Client: Which surface does this nanobody cover on its target, an isochorismatase from Burkholderiaceae?

Target sequence: MNRVTPIQHSPYTVSVYPIEQEPGLWFATYMIAEYRNGAERIVANVAMRHDTHRSEARARQAARRAGEHAAARLRQQ

Starting nanobody: QLQLVESGGGLVQAGGSMRLSCAASRNIGIYLMGWHRQAPGKQRELVAKIILDYTTYADSVKGRFTISRDNTKNTVYLQMNSLKVEDTAVYYCAAHGLFTGKTYWGQGTQVTVSS

Here is the predicted structure of the unmutated complex.
Amino acid sequence: MNRVTPIQHSPYTVSVYPIEQEPGLWFATYMIAEYRNGAERIVANVAMRHDTHRSEARARQAARRAGEHAAARLRQQ
Amino acid sequence: QLQLVESGGGLVQAGGSMRLSCAASRNIGIYLMGWHRQAPGKQRELVAKIILDYTTYADSVKGRFTISRDNTKNTVYLQMNSLKVEDTAVYYCAAHGLFTGKTYWGQGTQVTVSS
């Protein structure tokens, strides 16, 4: 049986959290959760500790891009 | 609704050690977990926080306090060593939802360091 629309109802959401490793040196984590029936399950939790940036905003942006890319791959499953 | 219950506080002599625990009613993996404290007449301040395996400490406790967590028990710990009278405060567990932005607080546990 082909589950023709599981991806359109498979809510993967991305959260990013910036970390200042030292003054002026930022990276971020991203986390992906899957929501089903009011419950959340963590499906990815990645620290991008080698992708450092001079600002919180840039670190957030990098982790957002990486997390959304990873979430898109999960939706294709 | 996330519920947080702190335990382990009490009276301790200066130079002593104490371990606080914070039991969460749900999986803590989607939360930034932390310990804050409030001394009489002072603002509540961050003591330590943990996300994944990354920890951050207030300068006043670095080298003396260690935050850790056990996801299988939904519990966060604060190991406090080399305690000083200045560490006397009510200690609060906090959980900041990484997806919701909402912060939950425990009721607090008193730590009193006598000289």

Consultant: It covers a largely hydrophobic face of β-strands. All structures and outcomes here are computed, not measured. Numbering runs sequentially along each chain, without an antibody scheme.

In CDR3, binder F99 rests against target T13, V14, S15, M31, I32 and A33, while binder L98 meets target S15, Y17 and M31. CDR2 reaches from target Y17 to the loop residue R49, and CDR1 lies by target E40 and I42. Each variant is compared with the reference, the best design so far.

Client: What does L52E do?

Consultant: Predicted binding is about unchanged, so leucine stays. It lies against target T29, N45 and A47, whereas glutamate keeps only N45, adding a hydrogen bond that may offset the lost packing.

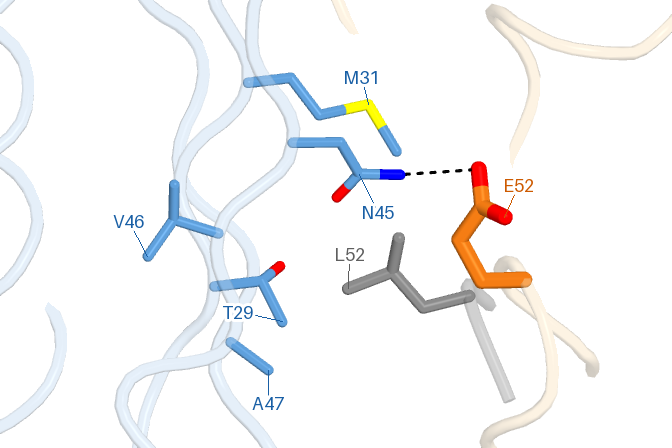
L52E near target T29, N45 and A47, with the old side chain gray, the new one orange and target residues blue. Only one of the repeated predictions is pictured each time, with dashes for its possible hydrogen bonds; only those that persist from model to model count as bonds in the text.

Client: And G29P+I30L+F99L?

Consultant: This variant is predicted to bind worse, and its placement is uncertain. Binder I30 had covered target E40 and I42, and F99 its broad patch. Losing the ring is a plausible cause, though proline could also distort CDR1.

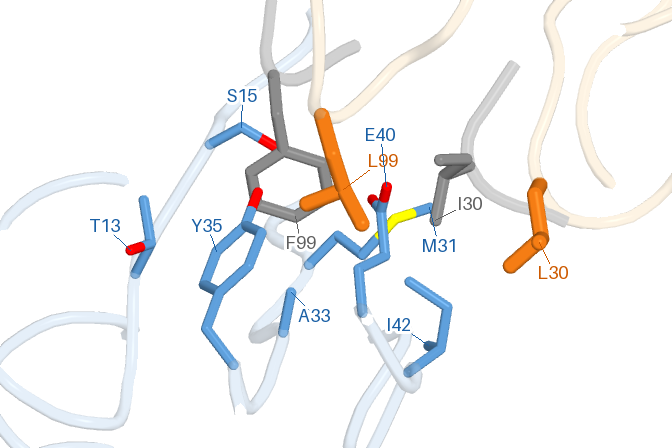
F99L and I30L beside target M31, A33, E40 and I42.

Client: What about K49F+L98H?

Consultant: The modelled interface deteriorates sharply, leaving no reliable pose. Phenylalanine cannot reproduce the hydrogen bond from binder K49 to target Y17, and histidine replaces a leucine that touched target Y17 and M31. Either could matter.

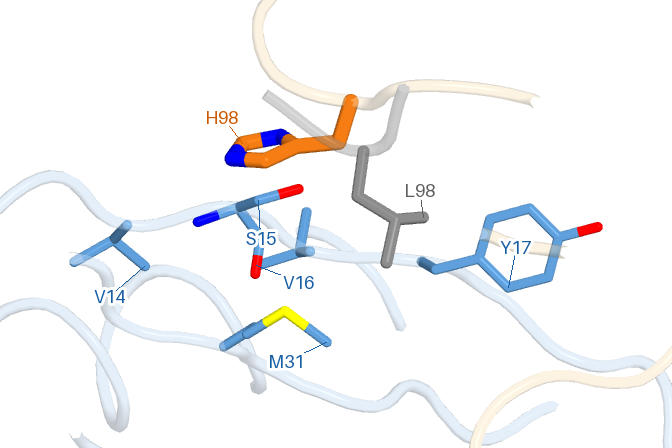
L98H near target S15, Y17 and M31, with the variant laid onto the reference pose.

Client: K49G alone?

Consultant: It is predicted to bind far worse, with no dependable placement. Glycine removes the bond to target Y17, but that need not be the explanation: losing the whole side chain may also unsettle the binder's own surface.

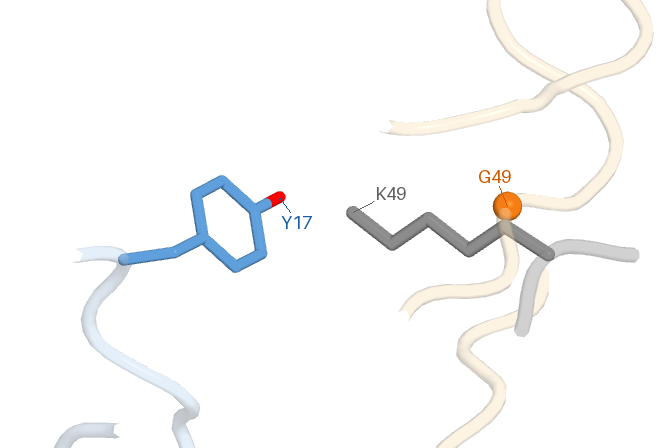
K49G beside target Y17.

Client: How does G29V+F99I fare?

Consultant: Much worse in predicted binding, and the new contacts cannot be trusted. Binder G29 only grazed target M31 and I42. Isoleucine may cover the strands less well than the flat F99 ring, but neither edit is isolated.

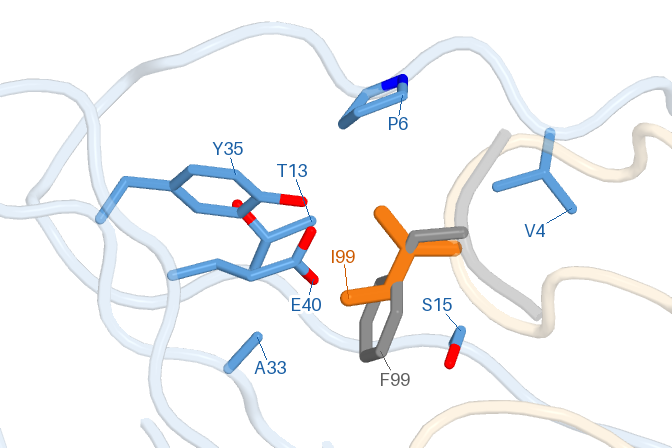
F99I near target T13, S15 and A33.

Client: What happens with I30S?

Consultant: The modelled interface improves, and this becomes the reference. Isoleucine simply leaned on target E40 and I42; serine hydrogen-bonds to E40 and still touches I42. A small hydroxyl probably suits the carboxylate better than a hydrocarbon does. The gain comes despite binder L98 losing contact with target Y17.

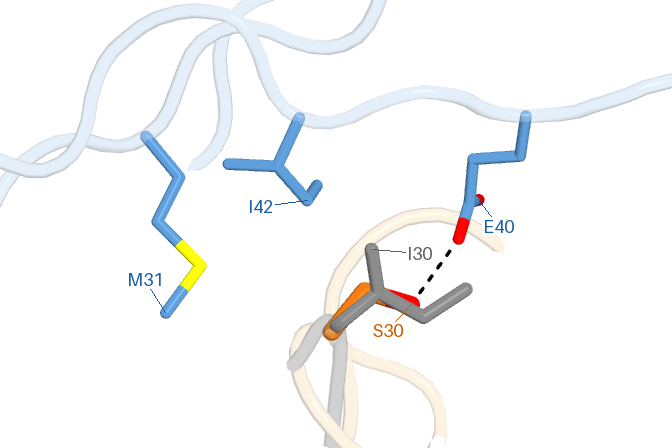
I30S beside target E40 and I42.

Client: And L32V+L52S?

Consultant: The pair is predicted to bind better, so both edits carry forward. Binder V32 gives up leucine's contact with target Y17, and S52 only brushes target Y17 and N45, where leucine pressed on T29 and N45. Even the bond from binder K49 to target Y17 disappears, although binder L98 regains that ring. With mostly losses, the contacts don't explain the gain.

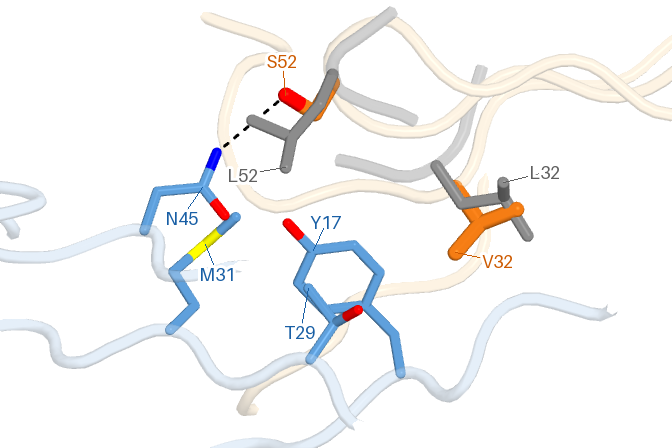
L52S and L32V near target Y17, T29 and N45.

Client: What of S30I+S52W+L98G?

Consultant: Predicted binding is far worse, without a credible pose. The edits remove the hydroxyl bonded to target E40, add bulk near target N45, and strip the side chain covering target Y17 and M31. Any of these could contribute.

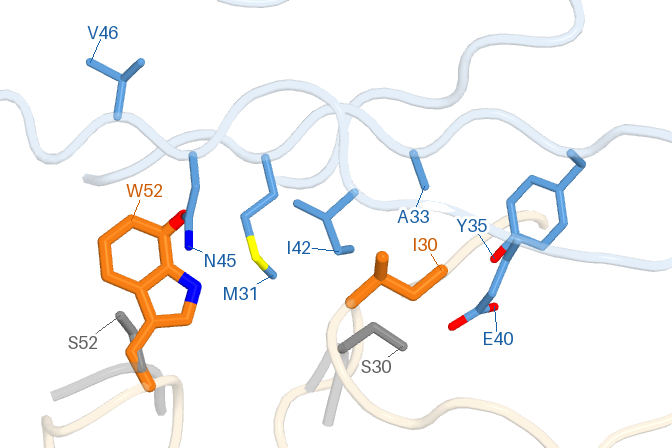
S30I and S52W near target E40, I42 and N45.

Client: And the reversions S30I+S52L?

Consultant: The modelled interface deteriorates greatly. Binder L52 again lies on target T29 and N45, and binder K49 regains its bond to target Y17. However, the hydrogen bonds from binder S30 to target E40 and binder Y54 to target R49 vanish. Those may be worth more than the restored contacts.

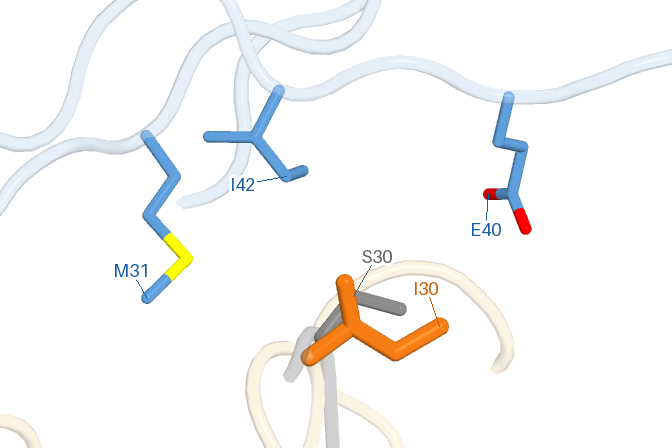
S30I beside target M31, E40 and I42.

Client: How about G29T+S30I?

Consultant: It is predicted to bind worse. Threonine, like glycine, hardly reaches target M31, while isoleucine again forfeits the bond to target E40. Binder Y54 also loses its bond to target R49. This fits a preference for serine at 30, though threonine's share is unknown.

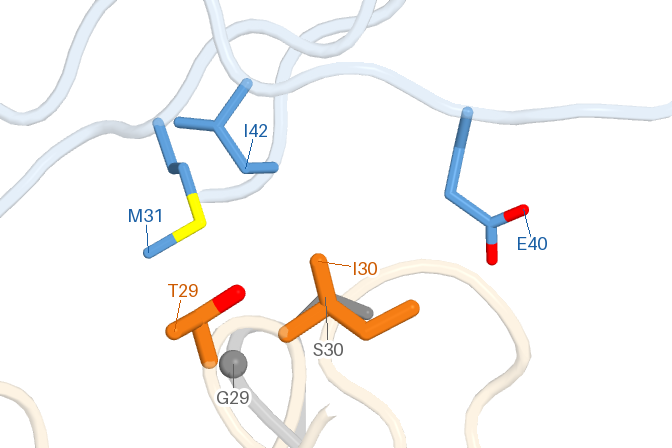
S30I and G29T near target M31, E40 and I42.

Client: What does L98Q+F99W give?

Consultant: A large deterioration in the modelled interface, with no settled placement. Both original residues lie on target M31. Glutamine may be too polar there, or tryptophan too large for the patch that phenylalanine covers.

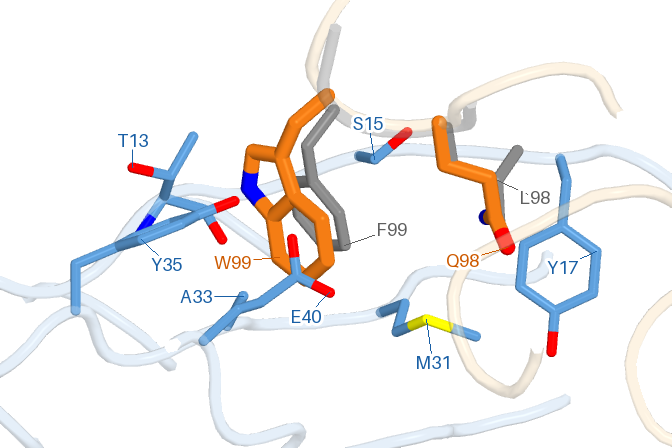
F99W and L98Q near target S15, Y17 and M31, with the variant laid onto the reference pose.

Client: And S30P+L98H?

Consultant: This one is predicted to bind much worse. Proline touches target I42 but loses the bond to E40. Histidine keeps leucine's contacts, including the backbone bond to target S15, and adds another S15 bond and contact with target V16. Elsewhere, binder F99 loses target V14, and binder Y54 its bond to target R49. The additions apparently cannot cover the losses.

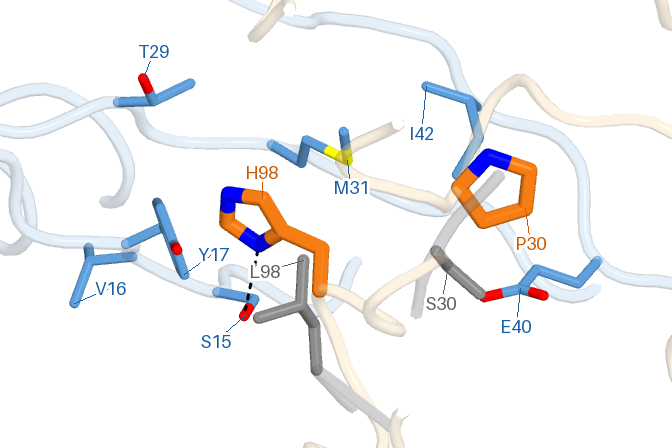
L98H and S30P near target S15, Y17, E40 and I42.

Client: What about I51L+S52I+F99R?

Consultant: Far worse predicted binding, and no trustworthy pose. Arginine brings charge to the patch around target M31 and A33, a likely penalty. The other edits reshape the binder beside target Y17 and N45, so blame cannot be assigned.

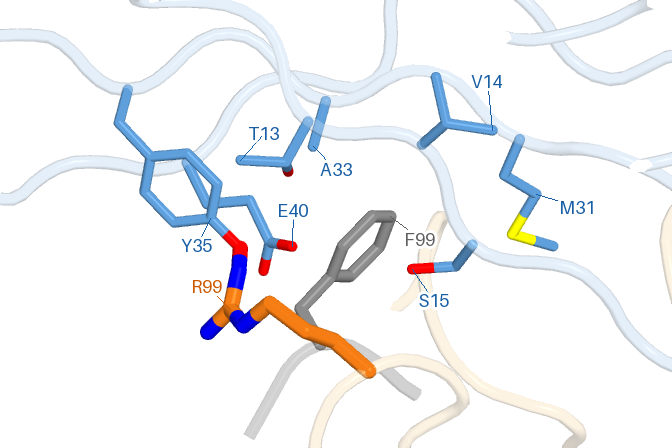
F99R near target T13, M31 and A33.

Client: S30T+Y54G+F99L?

Consultant: The modelled interface deteriorates severely, and the nanobody sits differently. Binder T30 and G54 make no lasting contact, while L99 moves to target I19 and F27, formerly covered by binder Y54. Removing both rings may release the anchors of the earlier pose.

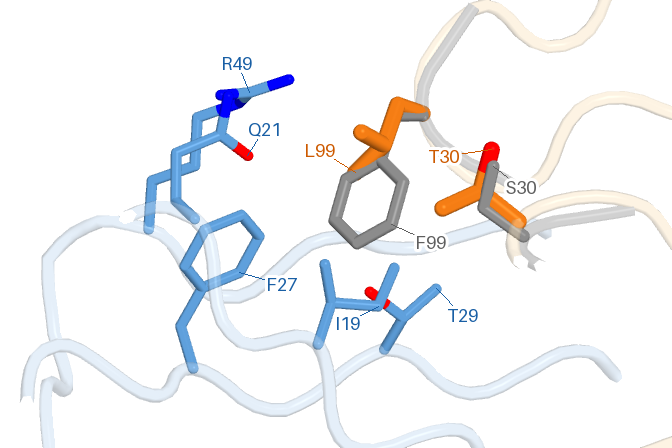
F99L and S30T with target I19 and F27, the old binder laid onto the new pose.

Client: What does G29D change?

Consultant: Predicted binding holds about level, so the reference stands. Glycine skims target M31, and aspartate skims M31 and I42, suggesting a peripheral position.

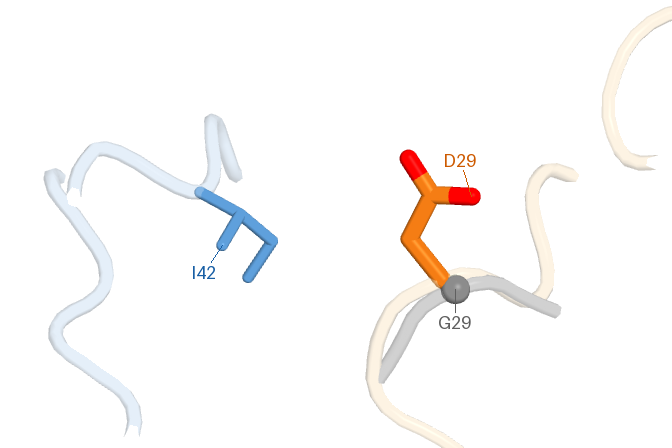
G29D near target I42.

Client: And S30Y+I51Y?

Consultant: The variant is predicted to bind far worse. Binder Y51 keeps isoleucine's contact with target Y17, adds T29 and M31, and hydrogen-bonds to N45. Binder Y30 lies against target E40 and I42 without serine's hydrogen bond. That loss, or crowding by the rings, may outweigh the extra contacts.

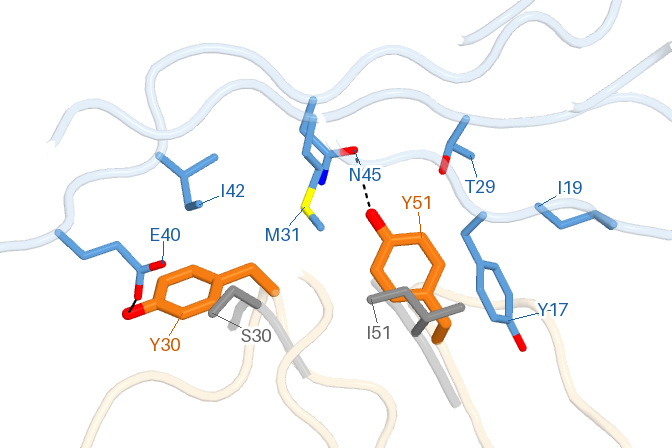
I51Y and S30Y near target Y17, E40, I42 and N45.

Client: How does G29D+D53E+Y54F do?

Consultant: The modelled interface improves, and all three edits are kept. Binder D53 had no stable contact, but the longer glutamate forms a salt bridge with target R49. Binder F54 loses tyrosine's hydrogen bond to R49, yet still covers target I19, F27 and R49 and adds A47. Binder F99 also gains target I42. Since D29 remains marginal and was neutral alone, the CDR2 pair probably contributes most.

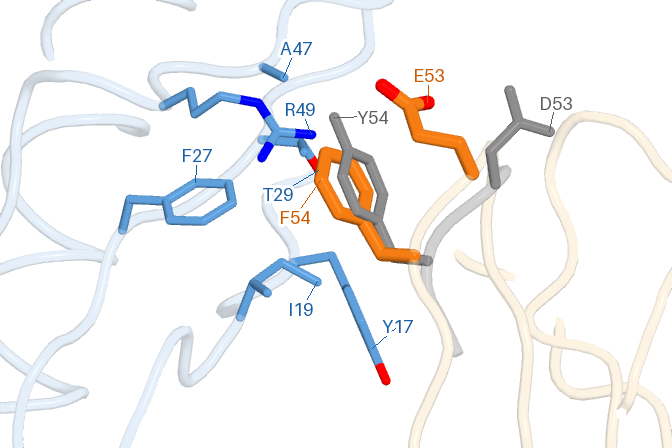
Y54F and D53E beside target I19, F27, A47 and R49.

Client: Which design is best overall?

Consultant: The one carrying G29D+I30S+L32V+L52S+D53E+Y54F. It is predicted to bind far better than the start, with a confidently modelled interface in which binder S52 now hydrogen-bonds to target N45.

Final nanobody: QLQLVESGGGLVQAGGSMRLSCAASRNIDSYVMGWHRQAPGKQRELVAKIISEFTTYADSVKGRFTISRDNTKNTVYLQMNSLKVEDTAVYYCAAHGLFTGKTYWGQGTQVTVSS

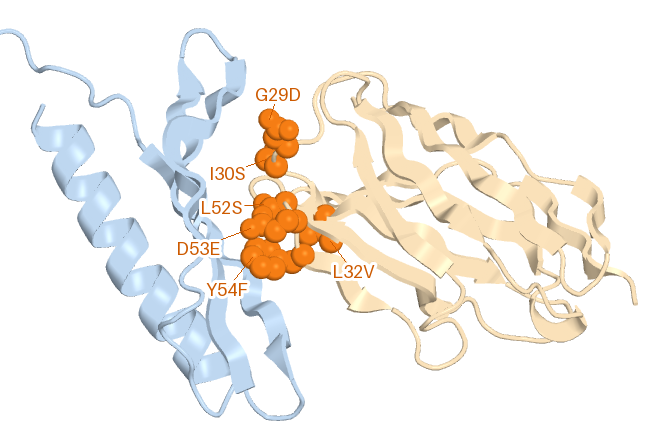
The final complex, with the target pale blue, the binder pale orange and side chains that differ from the start as orange spheres.

Client: So what does this target want from a binder?

Consultant: The predictions favor hydrophobic anchors on the strands: phenylalanine at binder 99 over target M31 and A33, leucine at 98 against target Y17 and M31 with its backbone bonded to S15, and an aromatic ring at 54 over target I19 and F27. Binder I51 also covers target Y17.

Around these, they favor matched polar partners: serine at binder 30 for target E40, serine at 52 for target N45, and glutamate at 53 for target R49. Binder 29 tolerates aspartate, and binder K49 is best retained even without its hydrogen bond.

They disfavor glycine at binder 49, replacing L98 or F99, and bulky residues at 30 or 52, although much of that evidence comes from combined edits. Extra contacts alone do not ensure better predicted binding.